# Fitting a helical minibinder to a DUF2262 protein

A tryptophan sits on a strand of our target, offering a broad, flat ring amid a scattering of acidic side chains. The target is a DUF2262 domain-containing protein from Neisseriaceae, and its partner is a 73-residue minibinder.

The target sequence: MTTLHILAQRHIPQITHLPDDTEETLEAECTLWAADSTLLIDSDTTPSIAALQAVSAQLAWLDQHQNAILQLIAENSRLAAPHHPQIAYTAFWLEDNASFCDFAVSAENWGEQLAECSLEDNGELSFSQISQN

The starting binder: RVLEEFREFAELRKQLRRLAPDGTDEEEIAEKLPEILKKLAAFPESSQRRFFVVLRKAKASNPVFKEAYERVV

Predicted structure:
């Protein structure tokens, strides 16, 4: 278990499962929108506590703002209104005291399509693209 | 596929960070940096923005890296 894994477990309470491995990246599970979601973190070998706390805050924000996220997707894509939307994954890129968040939304009626979005470092939500899973 | 793409980006970021320390061999930077940037260019532009901070920090911390980057770009 790396320093990233030890510190993440302490500072990101949303983690529901963290495999005991030696990978330099973190691949874990959390709960978002009342469903299992994949949590991904990349950092150098010693992430700051502030960056990990930013991850936790960004996860809380995503969990609390489903309607805003779905509205952004609807305004920027041709995807139908989602049935049982889920956050398929979040990816956090840590640098210094900051976390840059990319995430993707899936839905039962979207087939293999994912709506990829970002939470910018200034707190703004943005739409990136529709991709295939 | 998502995990594979994540791991590939993470590896590219790691390779870039390995060239950033002051004192890194100039020949190693000249050899490896163009290949890292070539691999990065194969990803969508939105994905490429995730390297900007790492590149900026490496250029600021390592003058040899900065010169090598300017030759490629």
């Amino acid at each position: 278990m790396t320093t990233l894994h030890i510190l993440a477990q302490r500072h990101i309470p949303q983690i529901t499962h963290l495999p005991d491995d030696t990978e330099e990246t973190l691949e874990a599970e959390c709960t978002l929108w009342a469903a299992d979601s994949t949590l991904l973190i990349d950092s150098d070998t010693t992430p700051s506590i502030a960056a990990l706390q930013a991850v936790s805050a960004q996860l809380a924000w995503l969990d609390q703002h489903q309607n805003a996220i779905l509205q952004l997707i609807a305004e920027n894509s041709r995807l139908a209104a989602p049935h049982h939307p889920q956050i398929a994954y979040t990816a956090f890129w840590l640098e210094d005291n900051a976390s840059f968040c990319d995430f993707a939304v899936s839905a039962e009626n979207w087939g293999e399509q994912l709506a990829e979005c970002s939470l910018e470092d200034n707190g703004e939500l943005s739409f990136s693209q529709i991709s295939q899973n | 596929r998502v995990l594979e793409e994540f791991r590939e980006f993470a590896e590219l970021r790691k390779q870039l960070r390995r060239l950033a320390p002051d004192g890194t061999d100039e020949e190693e930077i000249a050899e490896k940096l163009p290949e890292i940037l070539k691999k990065l260019a194969a990803f969508p532009e939105s994905s490429q923005r995730r390297f900007f901070v790492v590149l900026r920090k490496a250029k600021a911390s390592n003058p040899v890296f900065k010169e090598a980057y300017e030759r490629v770009v």

Every structure and binding effect we discuss comes from a model's predictions, not from experiment.

That tryptophan is the target's W93. At the start, the binder's F6, F9 and R13 rest against it from the first helix, and R50 from the third. Around them, the binder's arginines and lysines pair with target acids. Each mutant is built on the running best and compared with it.

## L to A at position 3, R to Q at position 17

With these two replacements in the first helix, computed binding goes down. Originally the binder's L3 lies against the target's E27 and L40, while R17 forms salt bridges with D42 and E95. The mutant has no reliably predicted placement, so we cannot describe its contacts or divide the blame. We keep the starting design.

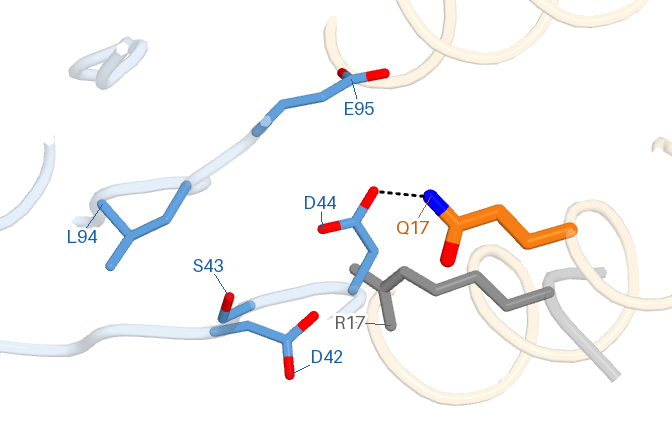
R to Q at position 17, with the old side chain gray, the new one orange, and target residues including D42, D44 and E95 blue. Throughout, dashed lines are the polar contacts of just the one model drawn; the discussion ignores those that don't recur across predictions.

## S to L at position 47

Predicted affinity increases with this replacement in the third helix. The binder's serine has no lasting contact with the target, whereas leucine reaches W93, plausibly covering more of its nonpolar ring. The binder's R49 also gains a hydrogen bond to the target's S118. This mutant becomes the running best.

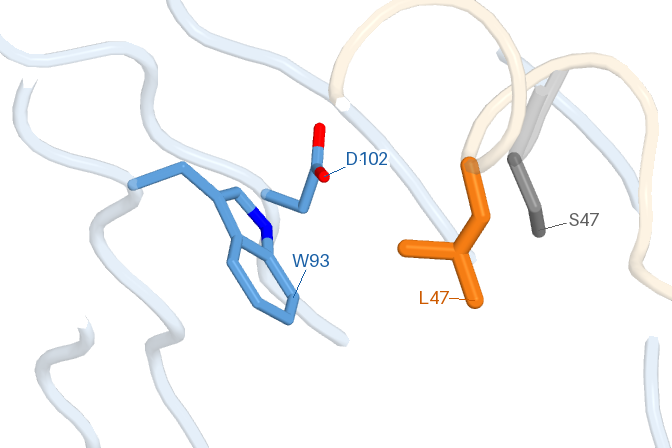
S to L at position 47, with the target's W93 and D102.

## F to L at position 6, E to A at position 8

Together, these outperform the running best in silico. The binder's F6 spreads across the target's T25, L40, I41, D42, A91 and W93. Leucine keeps A91 and W93 and adds Y89, while the binder's V2 picks up the target's L114. Position 8 has no steady contact either way. A smaller side chain may seat the helix better, although alanine also favors helices and removes a negative charge. We carry both forward.

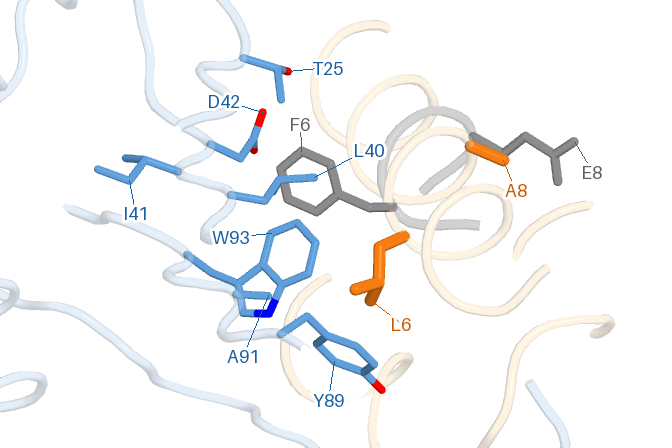
F to L at position 6 and E to A at position 8, with target residues including L40, Y89, A91 and W93.

## L to N at position 47, R to Y at position 49

Here computed binding goes down sharply. The binder's L47 leans on W93, and R49 bonds to the target's S118 and pairs with E120. Neither new residue holds a contact. Losing a nonpolar contact and a charge pair together probably explains the drop, and we discard the mutant.

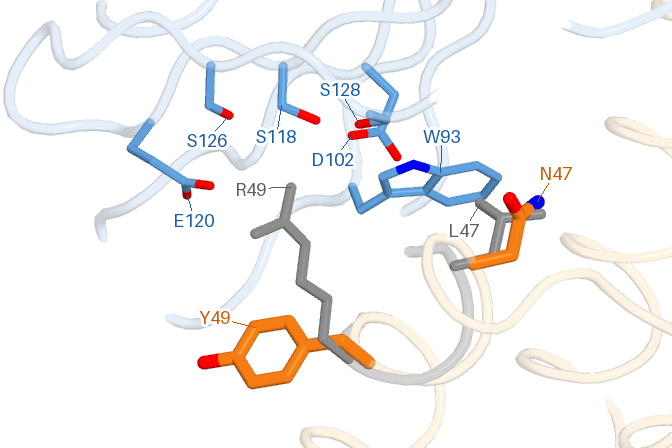
L to N at position 47 and R to Y at position 49, with target residues including W93, S118 and E120.

## V to L at position 2, A to L at position 10

This mutant scores far below the running best in the model. Yet both leucines extend the binder's reach: L2 adds the target's N133, and L10 adds T25. Meanwhile the binder's L6 leaves A91, and R17 loses its hydrogen bond to the backbone of the target's S43. Extra bulk may disturb the helix's seating, so new contacts need not mean a better fit. Neither replacement stays.

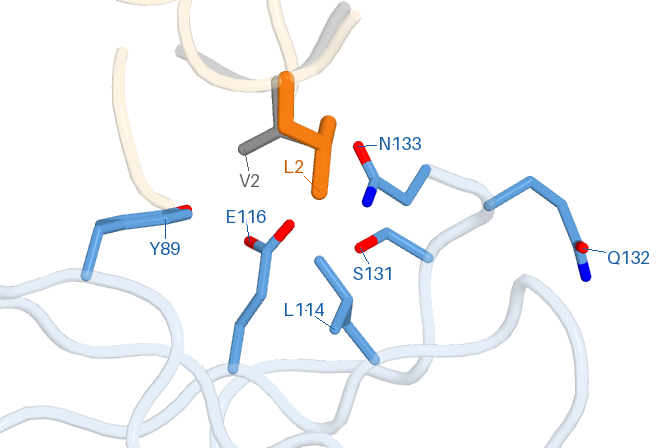
V to L at position 2, with target residues including Y89, L114 and N133.

## L to E at position 6, R to H at position 50

Predicted affinity decreases steeply. The binder's E6 hydrogen-bonds to the target's Y89 but gives up leucine's contacts with A91 and W93. H50 still touches W93 and F100, but arginine's salt bridge with D102 becomes a hydrogen bond. Both changes make the binder less positive against an acidic surface, a likely cost. The running best stands.

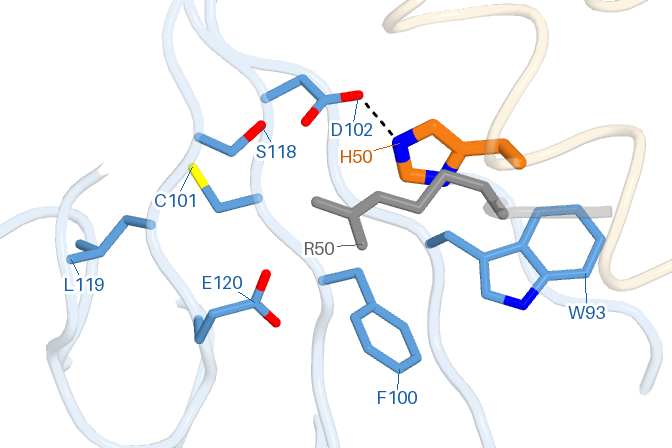
R to H at position 50, with target residues including W93, F100 and D102.

## R to S at position 1, R to E at position 56

The pair scores above the running best in the model. At the binder's tip, R1 rests on the target's N133. Serine only grazes it, but the backbone of neighboring V2 gains a hydrogen bond there. Position 56 makes no steady contact before or after. The tip may settle more comfortably, though these contacts offer only a thin explanation. We adopt both replacements.

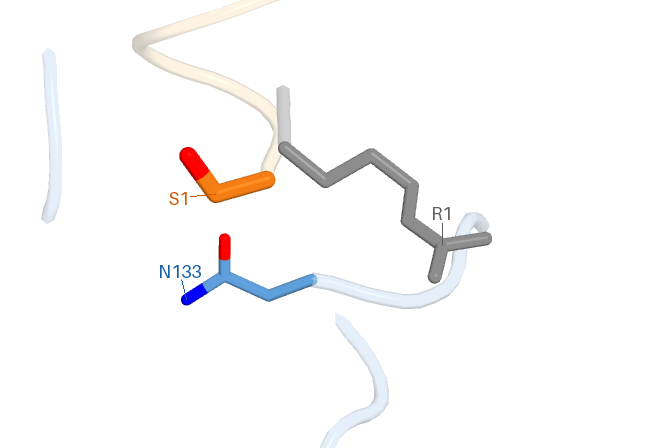
R to S at position 1, with the target's N133.

## V to A at position 54

This replacement underperforms in silico. The binder's V54 has no steady target contact, and alanine merely brushes E95. Elsewhere, the binder's V53 loses E95 and R49 loses S118. Perhaps valine supports the position of the third helix from within the binder. We retain it.

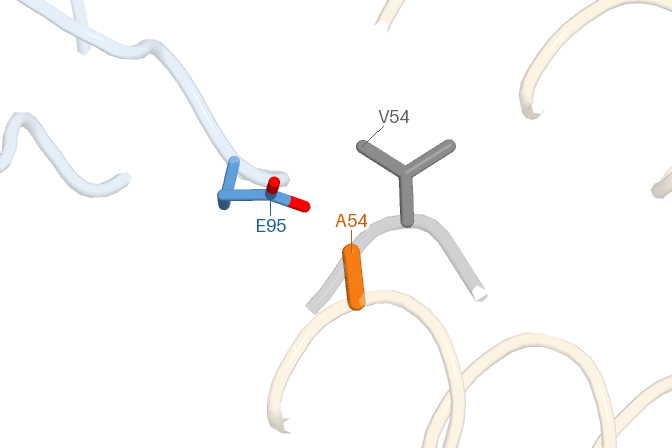
V to A at position 54, with the target's E95.

## L to K at position 6, R to H at position 13

Computed binding goes down by a wide margin. The binder's K6 finds salt bridges with the target's D102 and E116, but abandons A91 and W93. H13 also leaves W93, and has only a hydrogen bond to D42 where arginine has a salt bridge. The new charge pairs apparently cannot repay those losses, and the mutant is set aside.

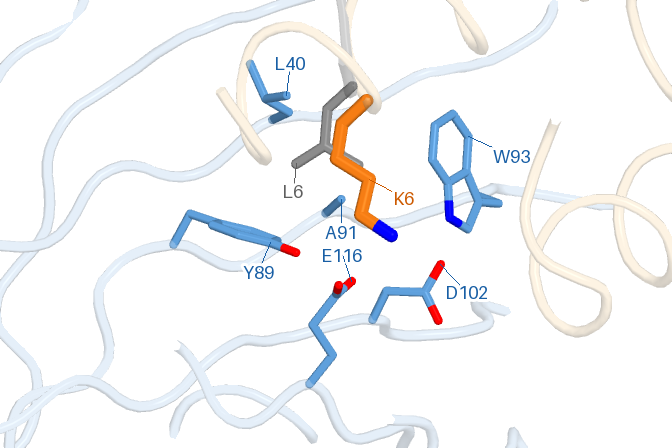
L to K at position 6, with target residues including Y89, W93, D102 and E116.

## K to E at position 38

Predicted affinity is essentially unchanged. This position lies in the binder's second helix, and neither residue has a steady contact with the target. Reversing a charge seems to matter little away from the interface. We stay with lysine.

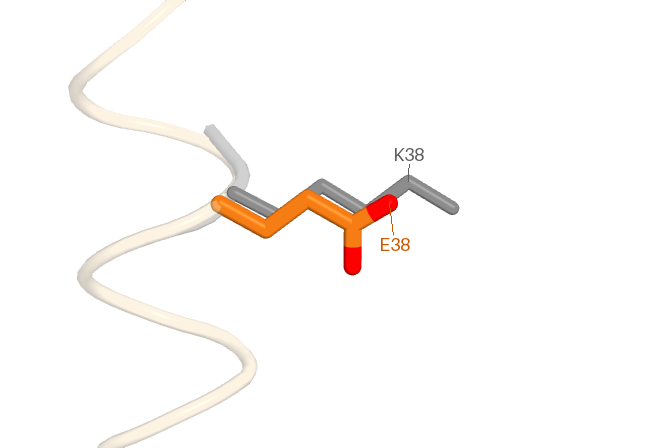
K to E at position 38, with no target residue near enough to be drawn.

## R to Y at position 17, K to S at position 57

The mutant badly underperforms in silico. The binder's R17 pairs with the target's D42, bonds to the S43 backbone and lies against D44; tyrosine keeps only the last of these. K57 forms salt bridges with D44 and D96, which serine cannot replace. These acidic loops seem to favor long, positive side chains, and we keep both originals.

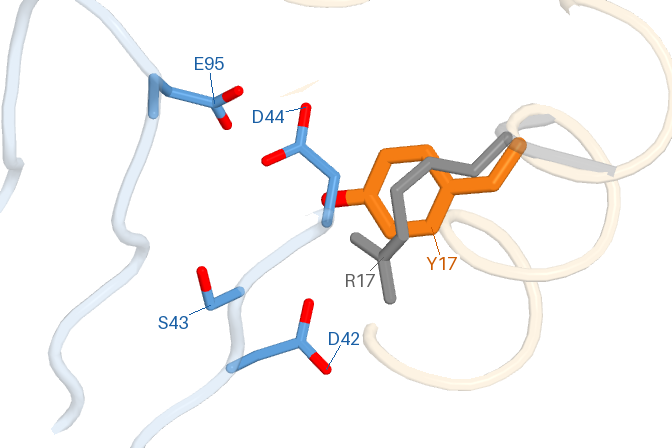
R to Y at position 17, with the target's D42, S43, D44 and E95.

## F to H at position 9, S to T at position 46

We see a large decrease in predicted affinity. The binder's F9 rests on W93 and S46 skims the target's S128, but neither successor holds a contact. The whole binder shifts, and V2 loses the target's L114 and N133. Phenylalanine may help anchor the arrangement, though this pair cannot isolate its role. Both replacements are dropped.

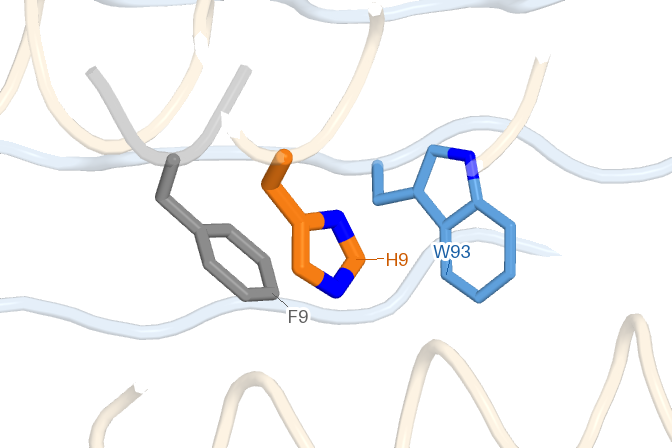
F to H at position 9, with the target's W93.

## V to A at position 53

This mutant scores about level with the running best in the model. Alanine touches the target's E95 just as the binder's valine does, suggesting that the extra methyl groups contribute little. With no clear gain, valine remains.

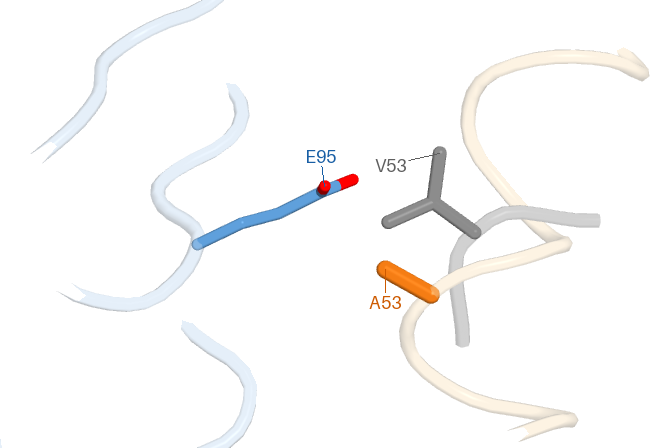
V to A at position 53, with the target's E95.

## R to Y at position 7, K to H at position 57

Computed binding goes down for this pair. The binder's Y7 gains contacts with the target's T25 and L40, but trades arginine's salt bridge with E27 for a hydrogen bond. H57 barely reaches D96, losing lysine's pairing with D44 and D96. Added packing appears not to offset the lost charges, so the running best holds.

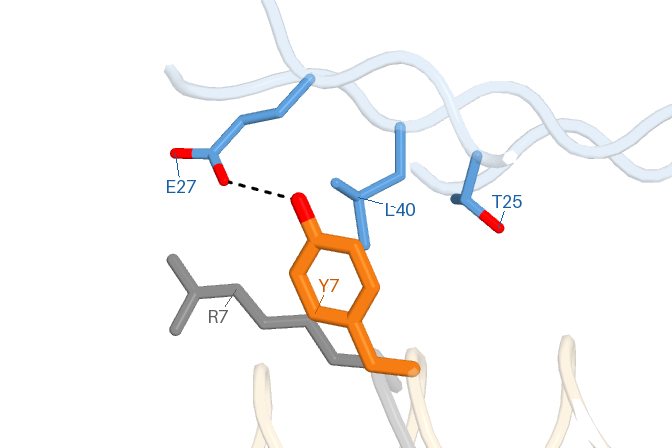
R to Y at position 7, with the target's T25, E27 and L40.

## F to Y at position 9

Adding this one hydroxyl group decreases predicted affinity. Tyrosine still lies on W93, but the binder's L6 loses the target's A91, A10 loses D42, and R49 loses S118. The more polar ring may sit less comfortably, which would also fit the histidine mutant. Phenylalanine stays.

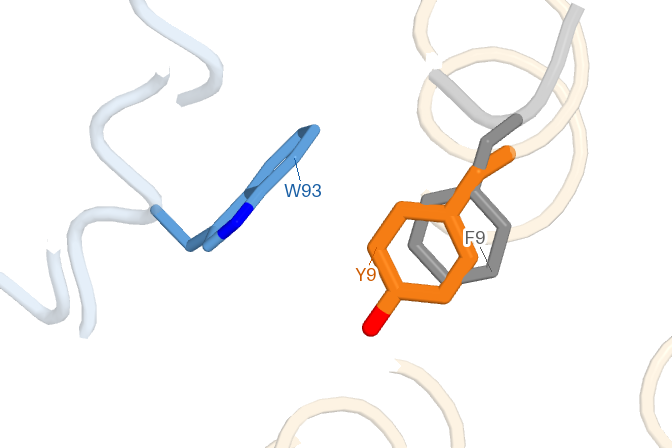
F to Y at position 9, with the target's W93.

## R to M at position 17

On its own, this replacement scores far below the running best in the model. Methionine preserves the contact with the target's D44, but loses the D42 salt bridge and the S43 backbone bond. The binder's R49 also lets go of S118 and E120. Arginine's charged, hydrogen-bonding tip seems to be what counts, consistent with the glutamine and tyrosine mutants. We keep R17.

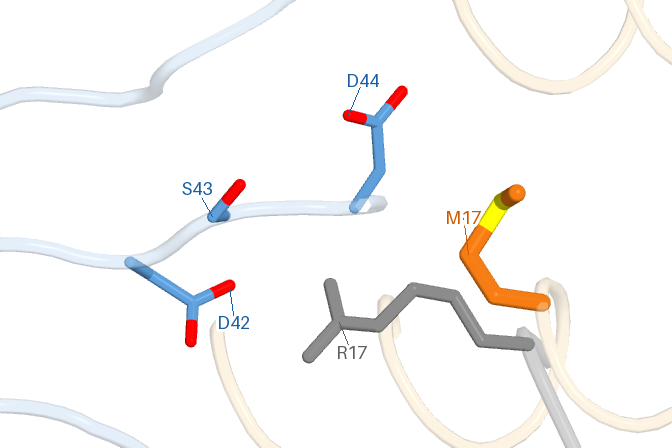
R to M at position 17, with the target's D42, S43 and D44.

## L to V at position 6, P to R at position 21

Computed binding goes up. The binder's V6 gives up the target's A91 but keeps Y89 and W93. In a binder loop, R21 forms a salt bridge with the target's E24, where proline has no steady contact. R17 also gains E24, and R49 gains D102. Better charge pairing is a plausible reason, though valine may contribute. Both replacements enter the running best.

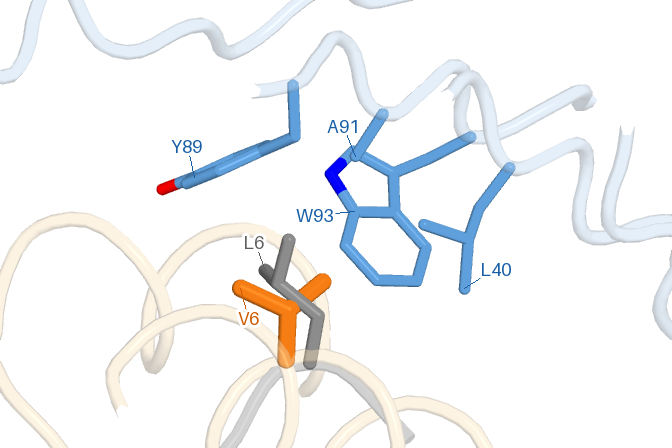
L to V at position 6, with the target's L40, Y89, A91 and W93.

## L to H at position 47, R to F at position 49

Predicted affinity decreases greatly. By now the binder's L47 only grazes the target's W93 and D102, and histidine just brushes E116. R49, however, pairs with D102 and E120 and bonds to S118, and phenylalanine loses all of that. Arginine looks like the larger loss, although it is never replaced alone. We discard the mutant.

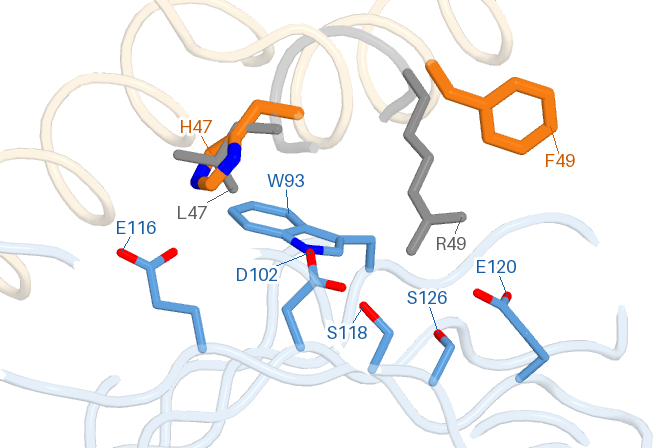
L to H at position 47 and R to F at position 49, with target residues including W93, D102, S118 and E120.

## What this target wants

The best design overall: SVLEEVRAFAELRKQLRRLARDGTDEEEIAEKLPEILKKLAAFPESLQRRFFVVLEKAKASNPVFKEAYERVV

It differs from the start by S1, V6, A8, R21, L47 and E56. Its modelled interface is confident, and it scores far above the starting binder in silico.

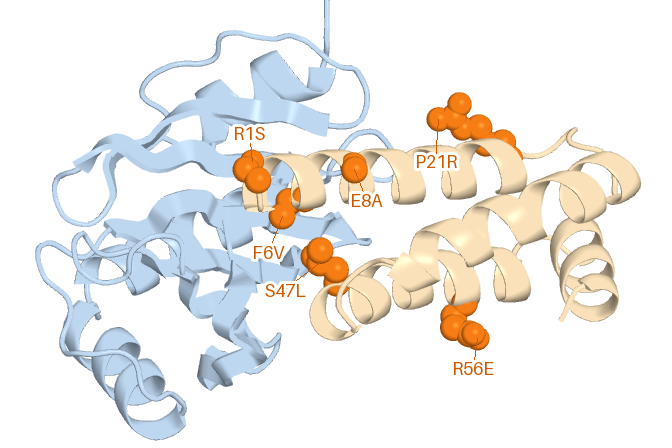
The final complex, with the target pale blue, the binder pale orange, and side chains that differ from the start as orange spheres.

The predictions favor a nonpolar center over the target's W93 and Y89. On the binder, that means a compact aliphatic side chain at position 6, phenylalanine at 9, and leucine rather than serine at 47. Small residues at 2 and 10 appear to suit the first helix, and valine at 54 seems to help indirectly.

Around that center, they favor long, positive side chains facing the target's acids. The binder's R17, the best supported case, meets E24, D42 and the S43 backbone. R13 and R50 both lie against W93, with R13 reaching D42 and E95 and R50 reaching D102. R49 pairs with D102 and E120, R7 with E27, R21 with E24, and K57 with E95 and D96.

The predictions disfavor trading those charges for neutral or aromatic residues, enlarging positions 2 and 10 together, and putting a charge at 6 or a polar ring at 9. Much of this rests on paired replacements, so the overall pattern is firmer than the share of any one position.